The target was ribosomal protein L37AE/L43A from Hyphomicrobiales, possibly just one domain of it. Its binding site was made up mostly of loops, with a few helical residues alongside, and mixed aromatic side chains with charged ones.

Target sequence: MNADDTITCPRCRQGLVIPVKVKRTGEVIYLCEECEAVWFSPDTIDYATFNYFNLYMERLGLPDSWAELERIQR

Starting antibody Fv: VH: EVQLVESGGGLVQPGGSLRLSCAASGFNMIYIIIHWVRQAPGKGLEWIGEIDPYNSFPNVHEKFKDRFTISVDKAKNSAYLQMNSLRAEDTAVYYCTRFDLEQGIPPPFDVWGQGTLVTVSS VL: DIQLTQSPSSLSASVGDRVTITCRASESVSVGGLNLLQWYQQKPGKAPKLLIYAASNLQSGVPSRFSGSGSGTDFTLTISSLQPEDFATYYCQQIYYPLTFGQGTKLEIK

Co-folded model of the target and the binder:
Amino acid sequence: MNADDTITCPRCRQGLVIPVKVKRTGEVIYLCEECEAVWFSPDTIDYATFNYFNLYMERLGLPDSWAELERIQR
Amino acid sequence: EVQLVESGGGLVQPGGSLRLSCAASGFNMIYIIIHWVRQAPGKGLEWIGEIDPYNSFPNVHEKFKDRFTISVDKAKNSAYLQMNSLRAEDTAVYYCTRFDLEQGIPPPFDVWGQGTLVTVSS
Amino acid sequence: DIQLTQSPSSLSASVGDRVTITCRASESVSVGGLNLLQWYQQKPGKAPKLLIYAASNLQSGVPSRFSGSGSGTDFTLTISSLQPEDFATYYCQQIYYPLTFGQGTKLEIK
Repeated sequence: MNADDTITCPRCRQGLVIPVKVKRTGEVIYLCEECEAVWFSPDTIDYATFNYFNLYMERLGLPDSWAELERIQR
Repeated sequence: EVQLVESGGGLVQPGGSLRLSCAASGFNMIYIIIHWVRQAPGKGLEWIGEIDPYNSFPNVHEKFKDRFTISVDKAKNSAYLQMNSLRAEDTAVYYCTRFDLEQGIPPPFDVWGQGTLVTVSS
Repeated sequence: DIQLTQSPSSLSASVGDRVTITCRASESVSVGGLNLLQWYQQKPGKAPKLLIYAASNLQSGVPSRFSGSGSGTDFTLTISSLQPEDFATYYCQQIYYPLTFGQGTKLEIK
């Protein structure tokens, strides 16, 4: 998924799914700006193939906060 | 023990309304998505919609969205199916089931309630 | 909506037989190498029971005589040696939006 590819969130159908990096782990994730559905590969972004940001961050022992994230591209 | 229990079914006249409940036990609903599925007598399974307690956002199939709404009460660990303007073709057993986001991707319907019968008849 | 068509719609078989049920989708139900296709067993008066998820993964507690295969649009459920408790209706299901089920396959034991 390149920087110019924008995907309407297949989960909420309102937000955009954007690539972000988790600062502490360096992992790139694909996160909806509106509903916070998260995907772990651009190839798998679809309605039922998601998890949620808060659950993912909890499993990492990290705060459920966008301050933990770095946008990869503008 | 993980369990889903439906209730609220019964006999109703055409044009009437019913509210079905899906009570969850043995897990916290915030990490699951509750789905409603129905089955008319002698027929197959039909998906109605779902609700996501994480953001309280329902997704209801276009076929039903003018008449059916789905909601959740996180404090009661329960989801609801409100059915309005009922028709004879809505006669079915109504099941609730779940996606468990802690189980993985893709989440199957691993737990189902026993179903509650709705009969729409004059 | 993605239509799922099962074949056959019904069959009779004997204990010990190998049974194969197919599910064909009107469009691919695969995304990023994942097959979004499940199989359920339903006995009369009971809720469906999950057998196979993601086309080929056996659900915990399901006997190993059940297996699933396929990708894209063509999927198969196999029972390698039919047992008396396997009489039921079997449904495939896909989870692209909106979710749909196949019409069902009724398996009767002779």

All the structures and binding outcomes below were computed, and none was measured. Antibody residues carry HC (heavy chain) or LC (light chain), and residues without either label belong to the target. Numbering runs sequentially along each chain and follows no antibody scheme. Each mutant was built on, and compared with, the best design up to that point, called the parent sequence.

In the starting model, the antibody gathered around the target loop from D46 to Y52. Target Y47 lay against HC E50, HC N59, LC Y97 and LC L99, while target F50 met HC I33, HC L101 and HC I105. HC E50 and HC D52 formed salt bridges to target R11.

## Mutant 1

HC Y31->E / HC F57->L / LC L99->M came out behind in the prediction. In the parent sequence, HC Y31 in CDR-H1 rested on target L55 and hydrogen bonded to E58, HC F57 in CDR-H2 touched C12, and LC L99 in CDR-L3 touched Y47. The mutant could not be placed reliably, so its contacts were unknown. A glutamate near target E58 may have been repelled, but any of the three changes could have been responsible. None was kept.

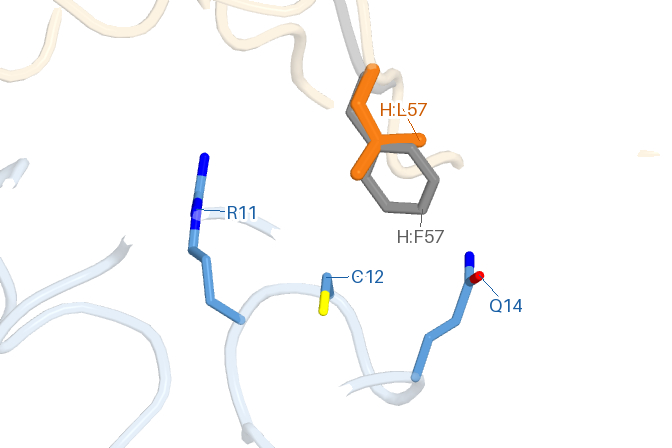
HC F57->L overlaid on the parent pose near target R11, C12 and Q14, with the old side chain in gray, the new one in orange and target residues in blue. In every panel, a dashed line is a polar contact in that particular model; some don't hold up in repeat predictions, and the text doesn't count them.

## Mutant 2

LC V31->N, in CDR-L1, was predicted to be harmless. The valine had leaned on target T44, whereas the asparagine hydrogen bonded to D46 and T49 and sat against T49. Elsewhere, HC F57 reached target E34 and LC Y96 reached A48, while HC I105 left T49. New hydrogen bonds must repay the cost of stripping water from polar groups, which may explain the even trade. The valine stayed.

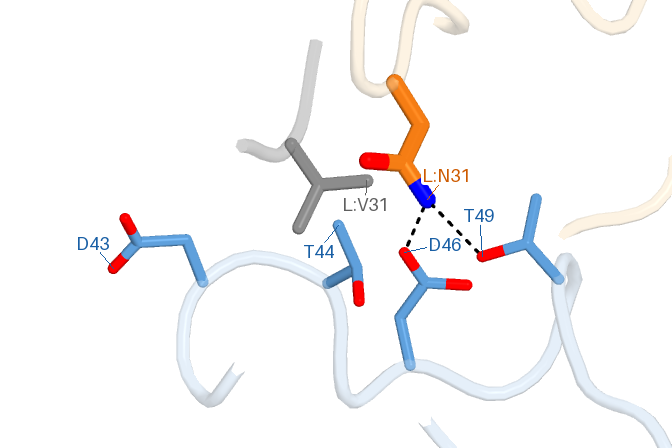
LC V31->N with target D43, T44, D46 and T49.

## Mutant 3

HC Y54->L / HC L101->F / LC L99->R was predicted to bind more weakly and was dropped. All three original residues had touched target aromatics: HC Y54 in CDR-H2 met Y52 as well as N54, HC L101 in CDR-H3 met F50 and Y52, and LC L99 met Y47. No dependable pose emerged for the mutant. Burying a charge beside Y47 or crowding F50 could each have been costly, but the effects were not separated.

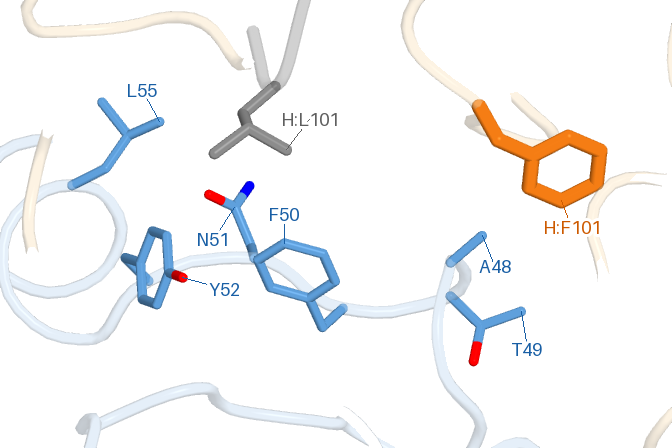
HC L101->F overlaid on the parent pose, with target A48, T49, F50, N51, Y52 and L55.

## Mutant 4

HC E102->L left predicted binding about the same. This CDR-H3 glutamate had made a backbone hydrogen bond to target R59. The leucine lost that bond and settled against L55, so a hydrophobic contact apparently made up for a polar one. The change was not adopted.

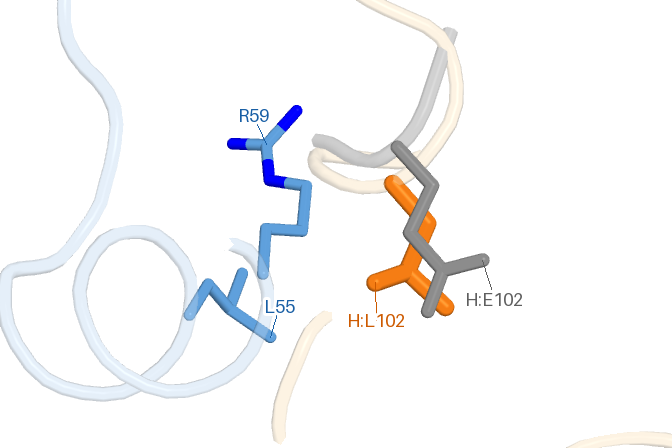
HC E102->L beside target L55 and R59.

## Mutant 5

LC Y97->L gave a predicted loss. The CDR-L3 tyrosine had lain against target R13 and Y47, and with leucine there the complex could not be modelled with confidence. Since this change came alone, it suggested that a flat ring suited the arginine and tyrosine better than a shorter, branched side chain did. The parent sequence stood.

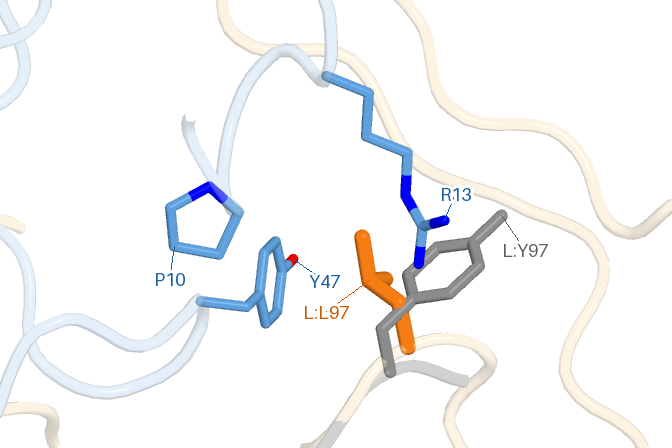
LC Y97->L with target P10, R13 and Y47.

## Mutant 6

HC F99->W / LC Y97->F came out ahead in the prediction and became the parent sequence. HC F99 in CDR-H3 had only grazed target A48, but the larger tryptophan lay against both Y47 and A48. LC F97 kept the contacts with R13 and Y47, so these did not need the hydroxyl. HC Y54 lost its contact with target Y52. Better filling of the space beside Y47 was a plausible cause of the gain, although neither change was tried alone.

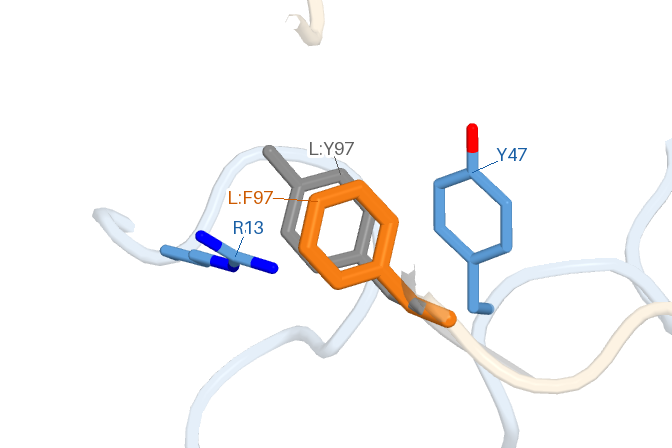
LC Y97->F with target R13 and Y47.

## Mutant 7

With HC I105->Q, the prediction stayed level. The CDR-H3 isoleucine had touched target T49 and F50. Glutamine held on to T49 and exchanged the F50 packing for a hydrogen bond to that residue's backbone. The position seemed to accept a polar side chain without benefiting from it, and isoleucine was retained.

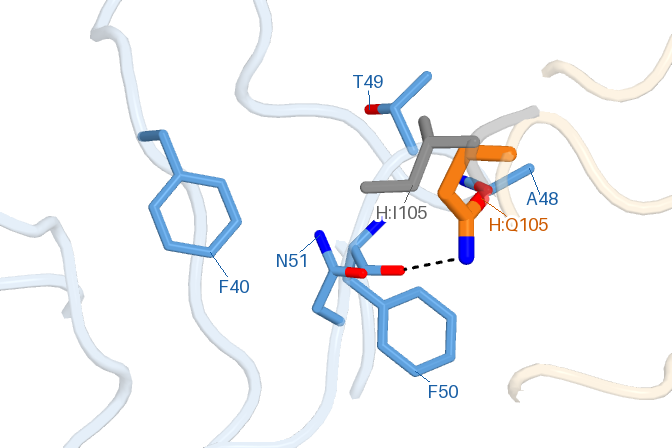
HC I105->Q among target F40, A48, T49, F50 and N51.

## Mutant 8

LC N57->Y / LC F97->W was predicted to be harmful. LC N57 in CDR-L2 had made no lasting contact with the target, while LC F97 had sat against R13 and Y47. The mutant's placement was too uncertain to read. Tryptophan may have been too bulky for a spot that accepted phenylalanine and tyrosine, though the CDR-L2 change could also have contributed. Both were discarded.

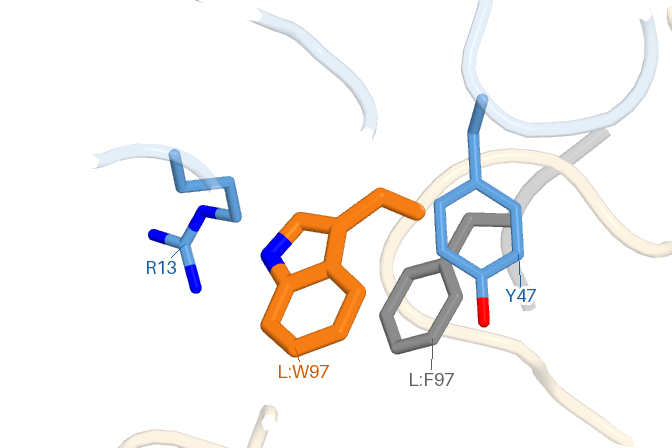
LC F97->W with target R13 and Y47.

## Mutant 9

HC D52->E / HC L101->F / LC G32->L produced a large predicted loss and was set aside. HC D52 in CDR-H2 had touched and hydrogen bonded to target Y52, and HC L101 had met F50 and Y52. LC G32 in CDR-L1 had shared a backbone-to-backbone hydrogen bond with D43.

With no trustworthy pose for the mutant, the cause stayed open. A longer acid could have misaligned a hydrogen bond, a ring could have crowded the target aromatics, and leucine might not have allowed the backbone shape that glycine did. HC L101->F had now appeared in two losing mutants, both times in company.

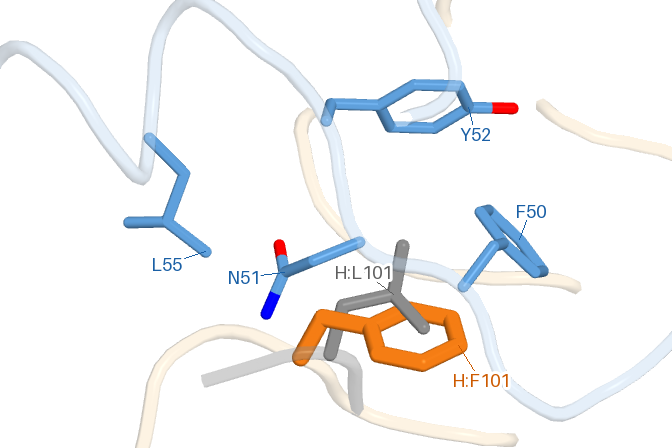
HC L101->F overlaid on the parent pose, with target F50, N51, Y52 and L55.

## Mutant 10

HC N28->T / HC I105->V was neutral in the prediction and was not carried forward. HC position 28 in CDR-H1 had no steady hold on the target with either residue. The shorter HC V105 gave up the contacts with T49 and F50, and LC F97 lost R13. Meanwhile HC Y31 gained a contact with Y52 and a hydrogen bond to N54, and HC D52 regained a salt bridge to R11. These shifts may have cancelled out.

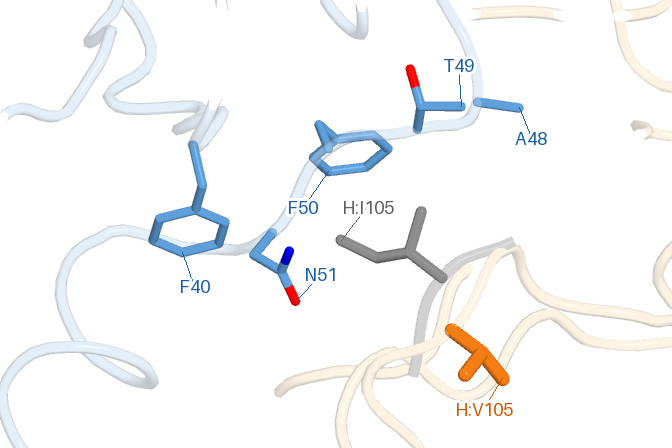
HC I105->V among target F40, A48, T49, F50 and N51.

## Mutant 11

LC G33->S / LC L34->Y / LC I95->L was predicted to bind more tightly, and all three changes entered the parent sequence. In CDR-L1, LC L34 had only brushed target T49, whereas the tyrosine lay across T44 and T49. LC position 33 made no stable contact before or after, and LC position 95 in CDR-L3 touched A48 either way.

Across the interface, HC D52 picked up the salt bridge to R11, and HC Y54 gained a hydrogen bond to E36 and a contact with Y52. The longer reach of LC Y34 was the most visible local difference, but the credit belonged to the set.

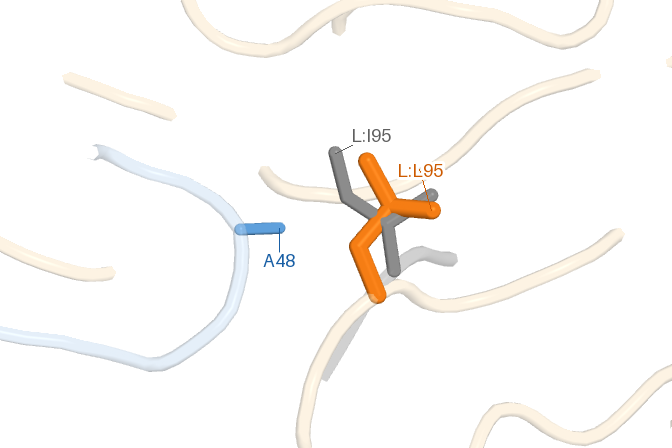
LC I95->L beside target A48.

## Mutant 12

HC Y31->H / HC W99->F fell behind in the prediction, so the parent sequence was unchanged. Histidine still touched target L55 but lacked the tyrosine's hydrogen bond to E58. Phenylalanine touched A48 but not Y47. Each smaller ring thus lost an interaction. This fitted a useful role for HC W99, again without isolating it.

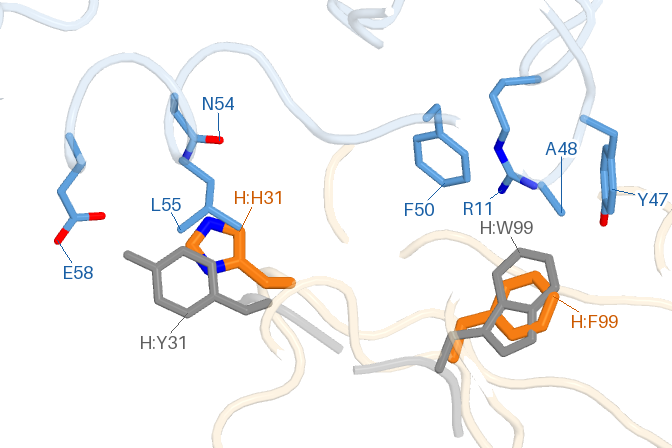
HC W99->F and HC Y31->H with target R11, Y47, A48, F50, N54, L55 and E58.

## Mutant 13

HC F57->L, on its own, was predicted to bind far more weakly and was rejected. In the parent model the phenylalanine only skimmed target Q14, and the leucine made similarly faint contact with C12 and C35. HC I105 also lost F50. These small differences did not explain so large a drop.

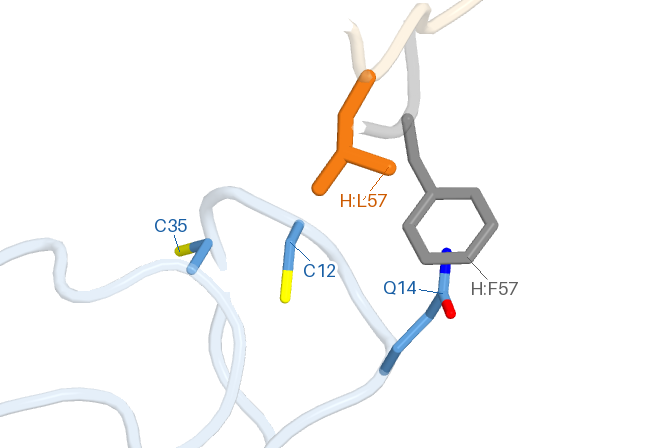
HC F57->L with target C12, Q14 and C35.

## Mutant 14

LC Y96->R brought a predicted gain and was taken into the parent sequence. The CDR-L3 tyrosine had simply rested against target D46, while the arginine formed a salt bridge with it. No other change was made and no other contact shifted, so pairing the aspartate with a positive charge was the likely reason.

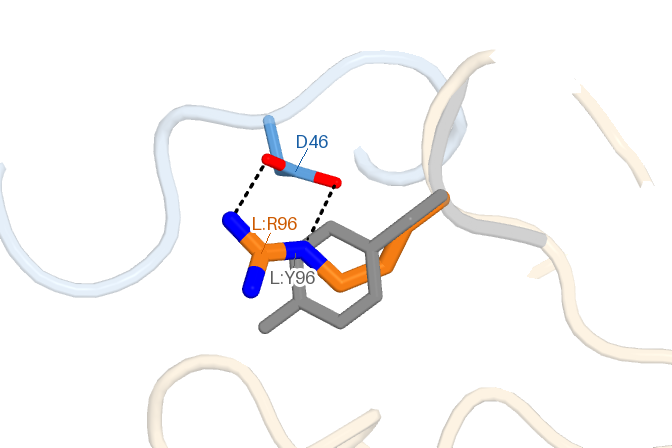
LC Y96->R beside target D46.

## Mutant 15

HC F57->L / HC I105->V / LC V29->I came out about even in the prediction and was not kept. HC F57 had by now settled against target C12 and C35, and the leucine scarcely reached C12. HC V105 kept T49 but lost F50, and LC position 29 in CDR-L1 had no regular contact with either side chain.

The same HC F57->L change had caused a large predicted loss in mutant 13. Its cost may have depended on the surrounding sequence, but the contacts did not show how.

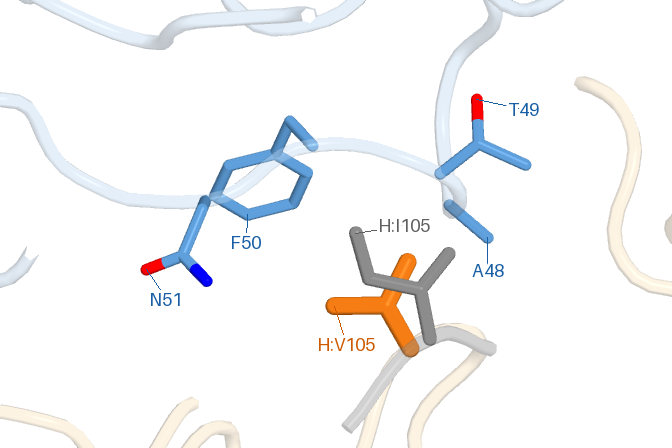
HC I105->V with target A48, T49, F50 and N51.

## Mutant 16

For LC F97->M / LC L99->Y, the result was a predicted loss, and neither change was retained. Both positions still touched target Y47, but methionine lost the contact with R13. HC W99 also lost Y47, HC N59 moved its hydrogen bond from the R11 backbone to Y47, and HC N55 gained one to Y52. Removing one ring and adding another nearby may have disturbed the fit around Y47, though the blame could not be divided.

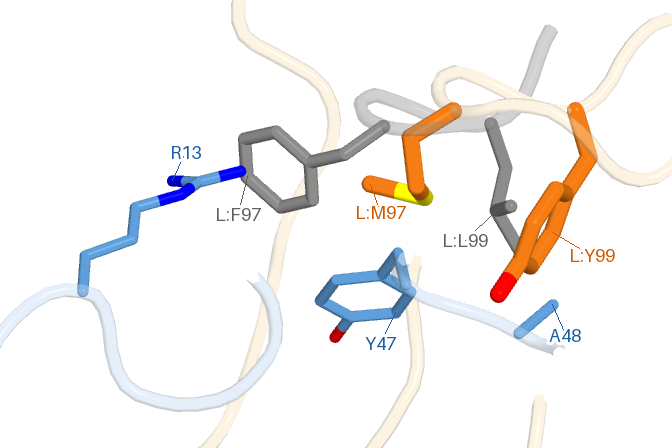
LC F97->M and LC L99->Y with target R13, Y47 and A48.

## The resulting design

The best design overall was mutant 14, which carried HC F99->W / LC G33->S / LC L34->Y / LC I95->L / LC Y96->R / LC Y97->F. It came out far ahead of the starting antibody in the prediction, although its interface was modelled with only moderate confidence.

Final sequence: VH: EVQLVESGGGLVQPGGSLRLSCAASGFNMIYIIIHWVRQAPGKGLEWIGEIDPYNSFPNVHEKFKDRFTISVDKAKNSAYLQMNSLRAEDTAVYYCTRWDLEQGIPPPFDVWGQGTLVTVSS VL: DIQLTQSPSSLSASVGDRVTITCRASESVSVGSYNLLQWYQQKPGKAPKLLIYAASNLQSGVPSRFSGSGSGTDFTLTISSLQPEDFATYYCQQLRFPLTFGQGTKLEIK

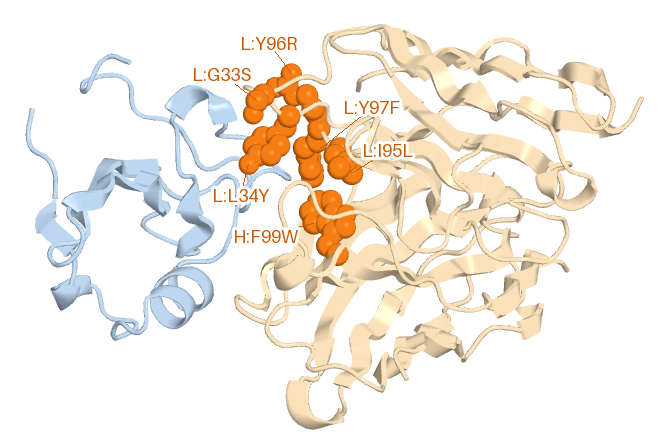
The whole final complex, with the target in pale blue, the antibody in pale orange and the side chains that differ from the start as orange spheres.

## What the target wanted from a binder

The predictions favored a close hydrophobic and aromatic fit around target Y47, A48 and F50. HC W99 touched all three in the final model, backed by LC F97 and LC L99 at Y47 and by HC I33 and HC L101 at F50. LC Y34 extended the packing over T44 and T49.

Around that patch, the favored design matched charges, with HC E50 and HC D52 facing target R11 and LC R96 facing D46. That arginine was the only predicted gain traced to a single change. The design also kept the hydrogen bonds from HC Y31 to E58 and from the LC G32 backbone to D43. LC V31, HC E102 and HC I105 tolerated the replacements tried, with no predicted benefit.

The predictions argued most directly against leucine at LC position 97, where phenylalanine or tyrosine served, and against leucine at HC position 57, although that penalty did not appear in every background. On weaker evidence, drawn only from combined changes, they also discouraged tryptophan or methionine at LC position 97, phenylalanine at HC position 101, and replacing HC Y31, LC G32 or LC L99.